# Substitutions in a minibinder against an Amphiura filiformis retinol dehydrogenase 8-like protein

The target was retinol dehydrogenase 8-like from Amphiura filiformis, possibly a single domain of the full protein.

Target sequence: MTSLVVLITGSSKGIGQEIALHLAKDPQRRFKVYATMRNQSTRQDDLKTKAGSSLDDTLFIRELDVTKQETIDKTVKEIADSEGRIDVLVNNAGVGTADWWETSPTESFYDQMEVNFFGCVRMTKAVVPYMKKQRSGRILQFSSVLGLKAVPELAQYNSTKFALEGFSESVAPPLRKFNVW

Starting minibinder: EQLFPAPFAFELQRIGRDKDGRSGYRRMRLTRDFRSYGDFLRFIIRLLAWSDDQLERFFREYRRR

Modelled complex:
């Protein structure tokens, strides 16, 4: 059985790291995980330590900043060249802080859009051509913050998620023809 | 660099073939109430490890709910 090749963004800490470690330590060895992060040289140490024997076996740490197209292109090409496929994209990279929308600087909103929306768009555009050629692929996107208080502190973050939903709906027309099946 | 956690909502996009051999691209939006981080991770592993046939079956059953 051939392992599934998984590319995860935002893997240096938090939920992205936990997903990467859990998949990499799968007892059935079903996954090869490319755990990616920005500023790899300064951010990788915690993940390397937790990966243990999985490192360079089922888990590979690579540089990828979703705001920097060159890092995306380089790393996606490296994975595709090495593995011959990309089976799964986990669009996990994201930023958000609770802040009052009335007083938070507009630059914070630009930063959140750049990572949460444009980052996901860039990654999807980079990976989908391989998945279409393969006629197989899966993209997991985290899309909402449920369970948190419905307060103004989430206006910027929630806006980035609505923008991503708008993008996904706008590319749906060709998919409707496929989904009739 | 944190997402606000639980309950989790996510979207799975799938490129693949259906049982009739036709190419397809499906979007499925999932909202789940996970009581633990471990349950969430176990569900993600199952979702990603399923064969295309298993995933298509799950998708059809999930839509009927």
């Amino acid at each position: 059985m051939t392992s599934l090749v998984v590319l995860i963004t935002g893997s240096s800490k938090g939920i992205g790291q936990e997903i990467a470690l859990h998949l990499a330590k799968d007892p059935q060895r079903r996954f090869k995980v490319y755990a990616t992060m920005r500023n790899q040289s300064t951010r990788q140490d915690d993940l390397k330590t937790k990966a243990g024997s999985s490192l360079d076996d089922t888990l590979f740490i690579r540089e990828l900043d979703v705001t920097k197209q060159e890092t995306i292109d380089k790393t996606v090409k490296e994975i595709a060249d090495s593995e011959g496929r990309i089976d799964v994209l986990v669009n996990n990279a994201g930023v958000g802080t609770a802040d009052w929308w009335e007083t938070s600087p507009t630059e914070s909103f630009y930063d959140q859009m750049e990572v949460n929306f444009f980052g996901c768009v860039r990654m999807t555009k980079a990976v989908v051509p391989y998945m279409k050629k393969q006629r197989s692929g899966r993209i997991l996107q985290f899309s909402s913050v449920l369970g948190l208080k419905a307060v103004p502190e989430l206006a910027q973050y929630n806006s980035t998620k609505f923008a991503l939903e708008g993008f996904s709906e706008s590319v749906a027309p060709p998919l409707r023809k496929f989904n009739v099946w | 660099e944190q997402l606000f956690p639980a309950p989790f909502a996510f979207e799975l996009q799938r490129i693949g073939r259906d049982k009739d051999g036709r190419s397809g691209y499906r979007r499925m939006r999932l909202t789940r109430d996970f009581r633990s981080y471990g349950d969430f991770l176990r569900f993600i592993i199952r979702l990603l490890a399923w064969s295309d046939d298993q995933l298509e079956r799950f998708f059809r059953e999930y839509r009927r709910r």

Every structure and outcome described here was computed by a model, and none was measured at the bench.

## Design 1: p.Tyr37Arg

With p.Tyr37Arg, the design scored level with its parent, the starting sequence. Tyr37, in the binder's first helix, had packed against Ile15 and Glu18 on a target helix. Arginine replaced that packing with a salt bridge to Glu18, and binder Arg27 gained another with target Glu165. The new charge pairs may simply have offset the loss of the aromatic ring. Tyr37 was kept.

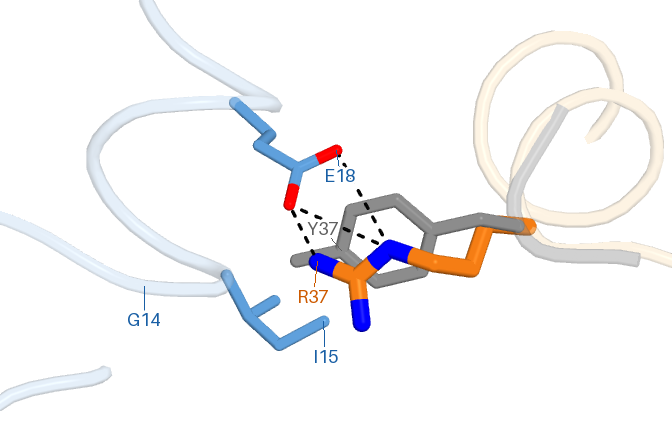
The p.Tyr37Arg site, with the old side chain in gray, the new one in orange, and target Gly14, Ile15 and Glu18 in blue. In every panel, a dashed line is a polar contact in that particular model; only those that persist from model to model count as bonds in the text.

## Design 2: p.Glu11Phe/p.Leu12Arg/p.Arg27Lys

The combination p.Glu11Phe/p.Leu12Arg/p.Arg27Lys brought a large predicted loss. In the parent's first strand, Glu11 had hydrogen-bonded to target Gln141, including backbone to backbone, while Leu12 had only grazed target Arg138 and Ile139. Arg27, in the second strand, had rested on target Ser168.

The model could not place the variant reliably, so its contacts were unknown. Removing a polar partner for Gln141, or adding a positive charge near Arg138, could have disturbed the strand pairing, but no single substitution could be blamed. All three were dropped.

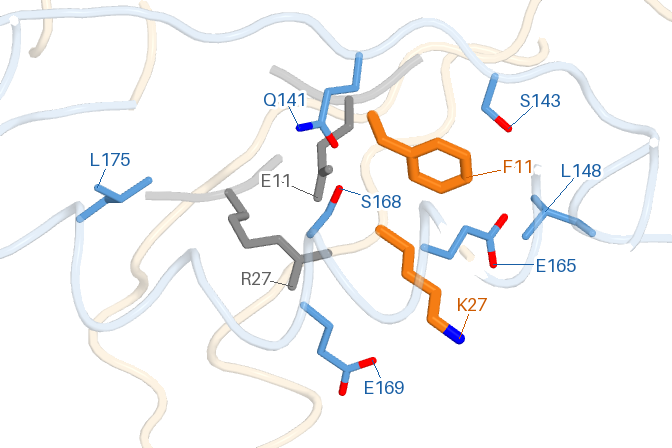
The p.Glu11Phe and p.Arg27Lys sites, shown with target residues including Gln141, Glu165, Ser168 and Glu169.

## Design 3: p.Ile15Gly

The substitution p.Ile15Gly was expected to reduce affinity. The binder's Ile15, in the first strand, had packed on target Met131, Ser136 and Gly137 and made a backbone hydrogen bond with Gly137. No dependable binding mode emerged for the variant. Glycine offers no side chain to pack and makes a strand more flexible, so it probably weakened both kinds of contact. The parent was retained.

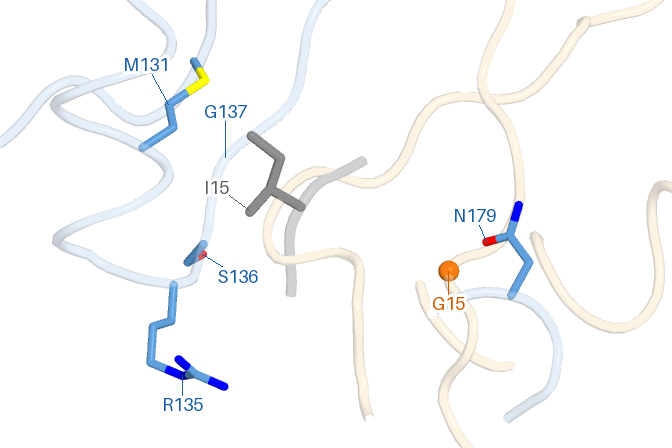
The p.Ile15Gly variant laid onto the earlier design's pose, near target Met131, Arg135, Ser136 and Gly137.

## Design 4: p.Phe8Val/p.Ser23Phe/p.Arg60Glu

The modelled interface improved with p.Phe8Val/p.Ser23Phe/p.Arg60Glu. In the binder's second strand, Ser23 had lain against target Trp181, whereas Phe23 packed on Arg135 in a target loop. Position 8, in the first strand, stayed peripheral, trading a slight contact with target Leu146 for slight contacts with Ser144 and Val145. Position 60, in the second helix, had no consistent target partner before or after. Binder Ile15 lost its packing on target Gly137.

An aromatic ring can lie favorably along an arginine side chain, which made Phe23 a plausible contributor, although it was never tested alone. All three substitutions went into the new parent.

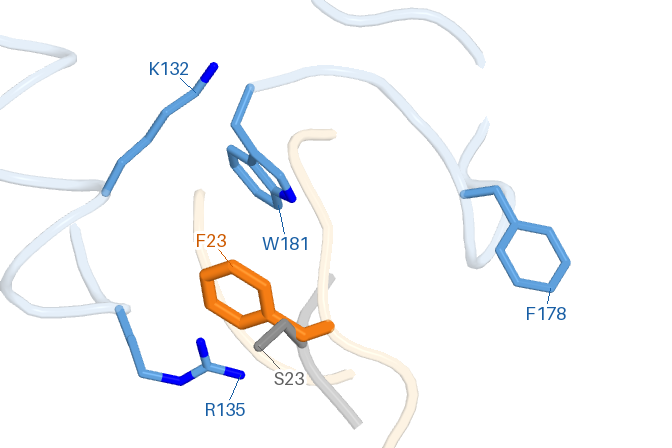
The p.Ser23Phe site among target Lys132, Arg135, Phe178 and Trp181.

## Design 5: p.Phe10Ala/p.Tyr37Gln/p.Leu47Phe

The design carrying p.Phe10Ala/p.Tyr37Gln/p.Leu47Phe scored far below the parent. Phe10, in the binder's first strand, had packed on target Leu140 and Phe142, and alanine hardly reached them. In the first helix, Gln37 still packed on target Ile15 and now hydrogen-bonded to Glu18, while Phe47 kept leucine's backbone hydrogen bond to target Arg138.

The binder also shifted on the target. Its Ala9 lost a backbone bond to target Ser144 and its Ile44 left target Ile19, while its Pro7 and Arg27 found new contacts. Emptying the hydrophobic site at position 10 was a likely cause, but the other substitutions may have shared in the loss. None was carried forward.

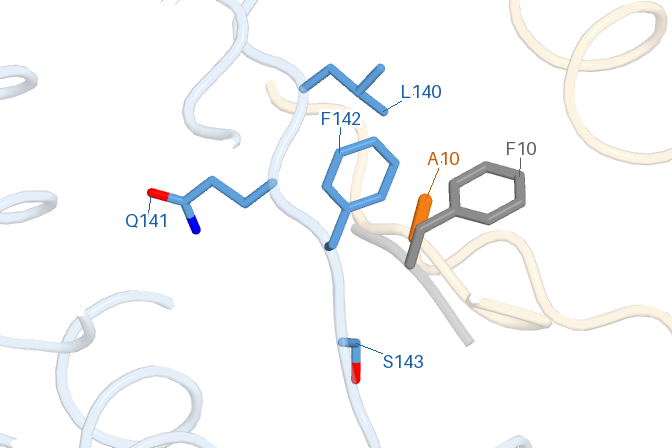
The p.Phe10Ala site beside target Leu140, Gln141, Phe142 and Ser143.

## Design 6: p.Leu47Gln

By the model, p.Leu47Gln made the binder less likely to bind. This first-helix residue hydrogen-bonded to target Arg138 through its backbone, and glutamine preserved that bond. The only contact lost was a potentially repulsive approach of binder Arg17 to target Arg135, so the contacts did not explain the result. Leucine may have helped the binder's own hydrophobic packing, and it was kept.

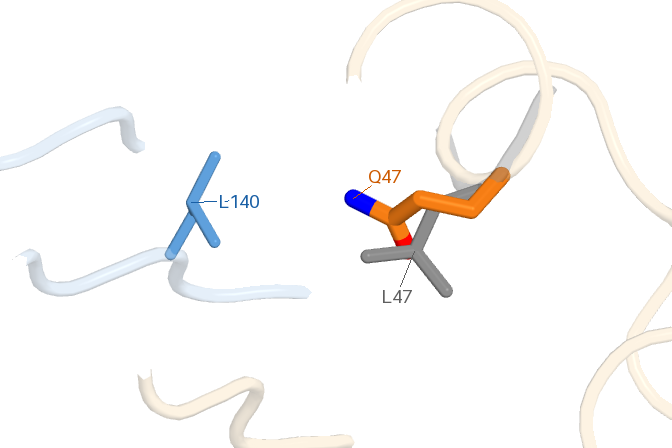
The p.Leu47Gln site with target Leu140.

## Design 7: p.Leu55Glu

The modelled interface deteriorated sharply with p.Leu55Glu. Leu55, in the binder's second helix, had packed on target Arg138, and the variant could not be positioned with confidence. Glutamate might seem a natural partner for arginine, but Arg138 already had a salt bridge with binder Asp52 and hydrogen bonds to the backbone of binder residues 47, 48 and 50. Leucine probably supplied the nonpolar cover that this polar network needed, which a second acid could not. The substitution was discarded.

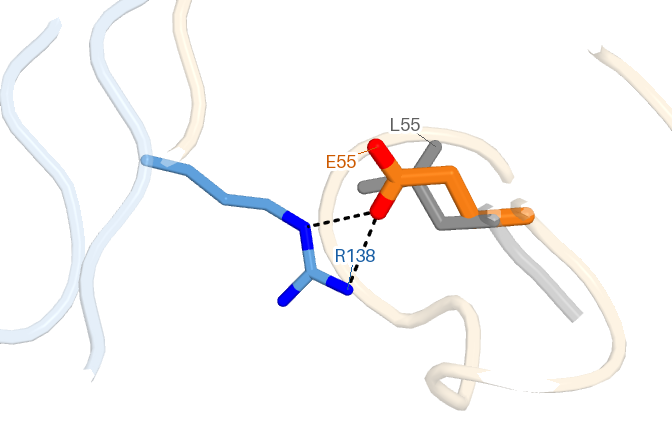
The p.Leu55Glu site next to target Arg138.

## Design 8: p.Phe10Trp

Introducing p.Phe10Trp gave a predicted loss. Tryptophan packed on target Leu140 and Phe142, just as phenylalanine had. Elsewhere, binder Ile15 regained its packing on target Gly137, but binder Leu47 lost its backbone bond to target Arg138. The larger ring may have nudged the first helix out of place. Together with the alanine in design 5, this suggested a site sized for phenylalanine, which stayed.

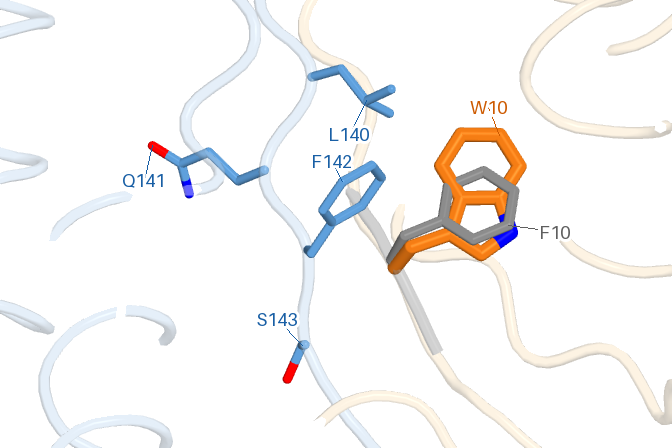
The p.Phe10Trp site against target Leu140, Gln141, Phe142 and Ser143.

## Design 9: p.Arg27Gln

The substitution p.Arg27Gln was expected to enhance affinity. Arg27, in the binder's second strand, had packed on target Ser168 and Glu169 and formed a salt bridge with Glu169. Gln27 packed on Glu169 and Ala172 and made backbone hydrogen bonds with Ala172, Pro173 and Leu175 in the adjoining target loop. Binder Arg29 picked up a salt bridge with Glu169, and binder Gln13 gained packing on Ala172.

The shorter, neutral side chain seemed to let the strand settle against the loop while a neighbor satisfied the acid. This design became the parent.

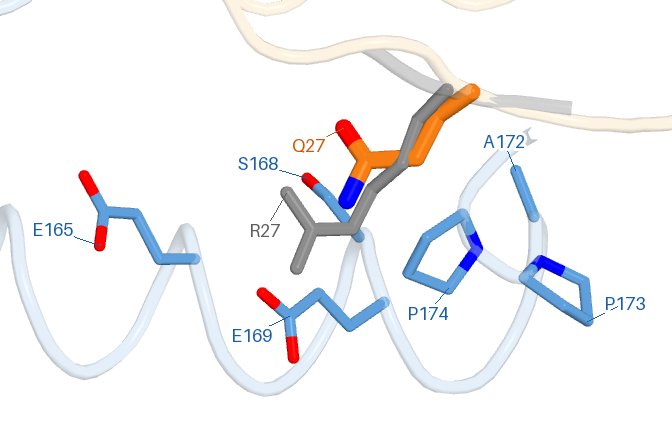
The p.Arg27Gln site with target residues including Ser168, Glu169, Ala172 and Pro173.

## Design 10: p.Gln13Ile/p.Ile45Arg

A predicted gain came with p.Gln13Ile/p.Ile45Arg. Gln13, in the binder's first strand, had packed on target Ile139 and Ala172 and hydrogen-bonded to Ser168. Ile13 packed on Ser168 and Val171 instead and kept the backbone bond to Ile139. In the first helix, Arg45 preserved isoleucine's packing on target His22, Leu23 and Phe31 and added packing and a salt bridge with Asp26, though it came close to the like-charged Arg30. Binder Ile15 and Phe23 both gained contact with target Trp181, and binder Arg17 no longer approached target Arg135.

Isoleucine suits a strand and a nonpolar neighbor such as Val171, while arginine can pack with its stem and pair with its tip. Either could have driven the gain, and both were carried forward.

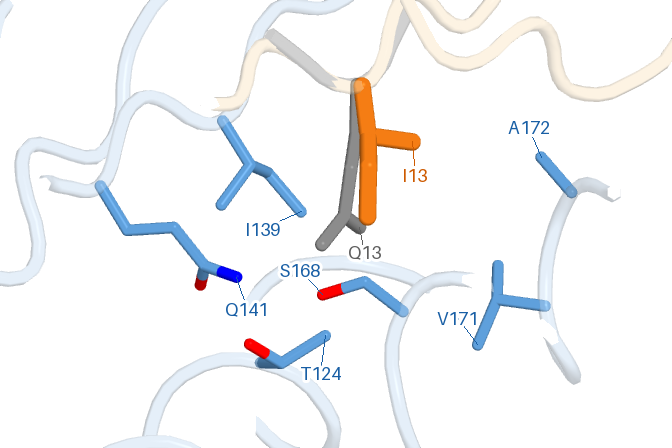
The p.Gln13Ile site among target residues including Ile139, Ser168, Val171 and Ala172.

## Design 11: p.Ala49Leu

Predicted affinity was essentially unchanged by p.Ala49Leu. At the end of the binder's first helix, Ala49 had packed on target Arg30, and leucine reached Phe31 as well. Binder Leu48 gained contacts with target Leu23 and Phe31, while binder Arg45 lost its packing on target Asp26. The extra bulk apparently rearranged this edge of the interface without net benefit, and Ala49 remained.

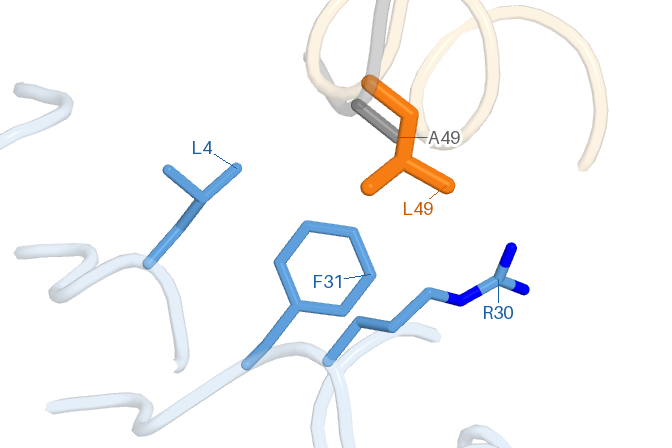
The p.Ala49Leu site near target Leu4, Arg30 and Phe31.

## Design 12: p.Arg26Leu/p.Gln27Arg

The pair p.Arg26Leu/p.Gln27Arg scored below the parent. In the binder's second strand, Arg26 had hydrogen-bonded to the backbone of target Lys177 and packed on Phe178. Leucine, which has no side-chain donor, merely brushed Leu175 and Asn179. The restored Arg27 kept glutamine's packing on target Ser168 and Ala172 and added Glu169, while binder Arg29 switched its salt bridge from Glu169 to Glu165. Binder Ile15 and Phe23 both lost target Trp181.

The hold on the target's C-terminal loop appeared to loosen. The result agreed with design 9, but the two substitutions could not be separated, and neither was kept.

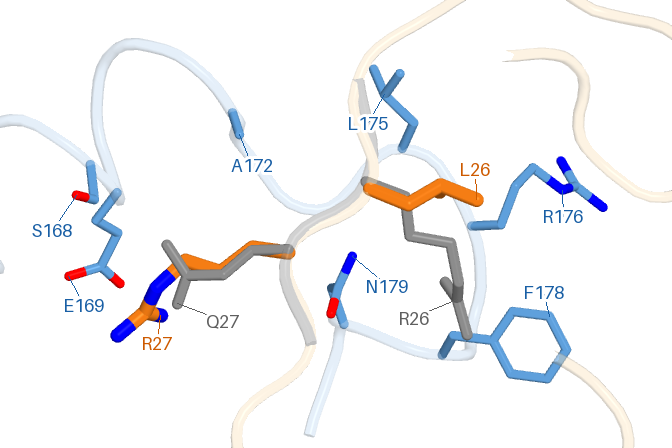
The p.Arg26Leu and p.Gln27Arg sites with target residues including Ser168, Glu169, Ala172, Leu175 and Phe178.

## Design 13: p.Ile15Phe

With p.Ile15Phe, the design was less likely to bind, by the model. The binder's Ile15 had packed on target Met131, Ser136, Gly137 and Trp181. Phenylalanine kept the first two and the backbone bond to Gly137, and reached Lys132, but gave up the packing on Gly137 and Trp181. Binder Phe23 also lost Trp181, Gln27 lost target Ala172, and Glu11 lost its hydrogen bond to target Ser168.

Since glycine had also brought a predicted loss, the site seemed to call for a medium-sized hydrophobic side chain. Isoleucine was retained.

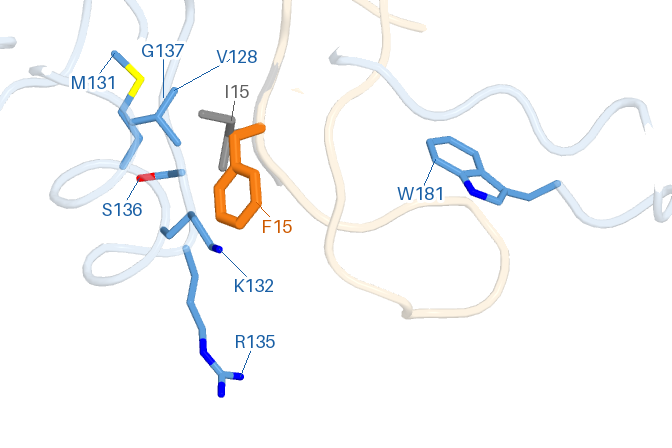
The p.Ile15Phe site among target residues including Met131, Lys132, Ser136, Gly137 and Trp181.

## Design 14: p.Tyr37Arg

On the current parent, p.Tyr37Arg left the modelled interface about as good as before. As in design 1, arginine formed a salt bridge with target Glu18 and gave up tyrosine's packing on target Ile15, which binder Phe4 now contacted. Binder Glu11 lost its bond to target Ser168, and binder Ile15 exchanged target Trp181 for Val128. Similar results in two backgrounds suggested that aromatic packing and charge pairing were worth about the same here. Tyr37 stayed.

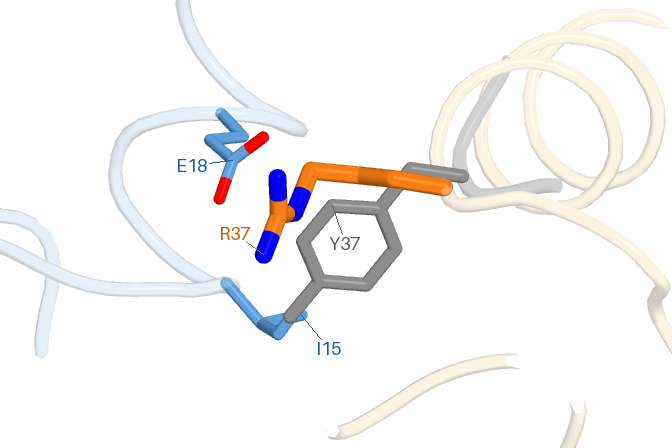
The p.Tyr37Arg site beside target Ile15 and Glu18.

## Design 15: p.Ala9Val/p.Trp50Leu/p.Ser51Asp

A predicted loss followed p.Ala9Val/p.Trp50Leu/p.Ser51Asp. Ala9, in the binder's first strand, had made backbone hydrogen bonds with target Ser143 and Ser144. Valine kept only the bond to Ser143, and its packing moved from Ser144 to Ser143. In the loop between the binder's helices, Leu50 retained the backbone bond to target Arg138, and Asp51, like serine, made only glancing contact with it. Binder Glu11 lost its hydrogen bond to target Ser168, and binder Gln27 lost target Ala172.

Valine may have frayed the end of the strand pairing, although removing tryptophan could also have affected the binder's fold. All three substitutions were dropped.

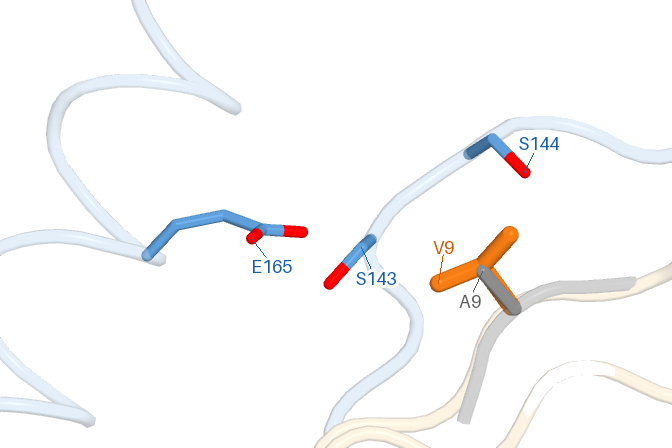
The p.Ala9Val site with target Ser143, Ser144 and Glu165.

## The best design

Design 10 was the best overall and scored far above the starting sequence, with a confidently predicted interface. It carried p.Phe8Val/p.Gln13Ile/p.Ser23Phe/p.Arg27Gln/p.Ile45Arg/p.Arg60Glu.

Final sequence: EQLFPAPVAFELIRIGRDKDGRFGYRQMRLTRDFRSYGDFLRFIRRLLAWSDDQLERFFEEYRRR

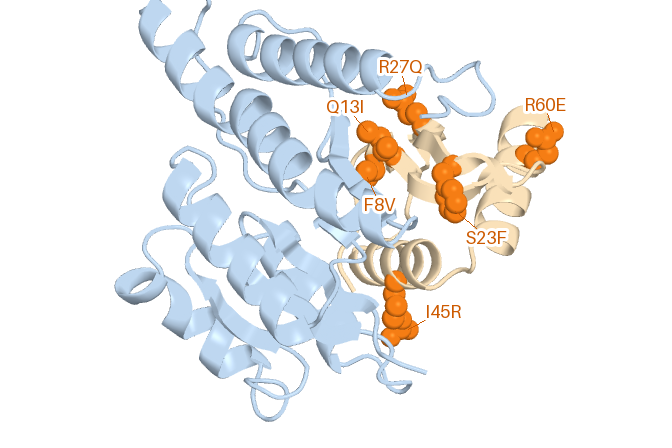
The whole final complex, with the target in pale blue, the binder in pale orange and the side chains that differ from the start as orange spheres.

## What the predictions favored against this target

The predictions favored a binder strand paired backbone to backbone with the target strand from Gly137 to Ser144, through binder positions 9, 11, 13 and 15. Side-chain size mattered along it. Phenylalanine suited position 10, over target Leu140 and Phe142, and isoleucine suited position 15, beside target Met131 and Trp181. Ala9, Glu11 and Ile13 belonged to the best design but were not tested singly.

On the binder's second strand, neutral glutamine was preferred to arginine at position 27, with Arg29 pairing with target Glu169. Phe23 and Arg26 held the target's C-terminal loop, though their individual contributions were not isolated.

The binder's first helix covered target Ile15, Ile19, His22 and Leu23 with Tyr37, Phe40, Leu41 and the stem of Arg45, whose tip reached target Asp26. Position 37 tolerated arginine, and position 49 leucine, without predicted gain. Around target Arg138, the favored arrangement combined backbone hydrogen bonds, a salt bridge from binder Asp52, and leucines at binder positions 47 and 55.

The changes to avoid, by these predictions, were glycine or phenylalanine at binder position 15, tryptophan and probably alanine at 10, glutamine at 47 and, above all, glutamate at 55.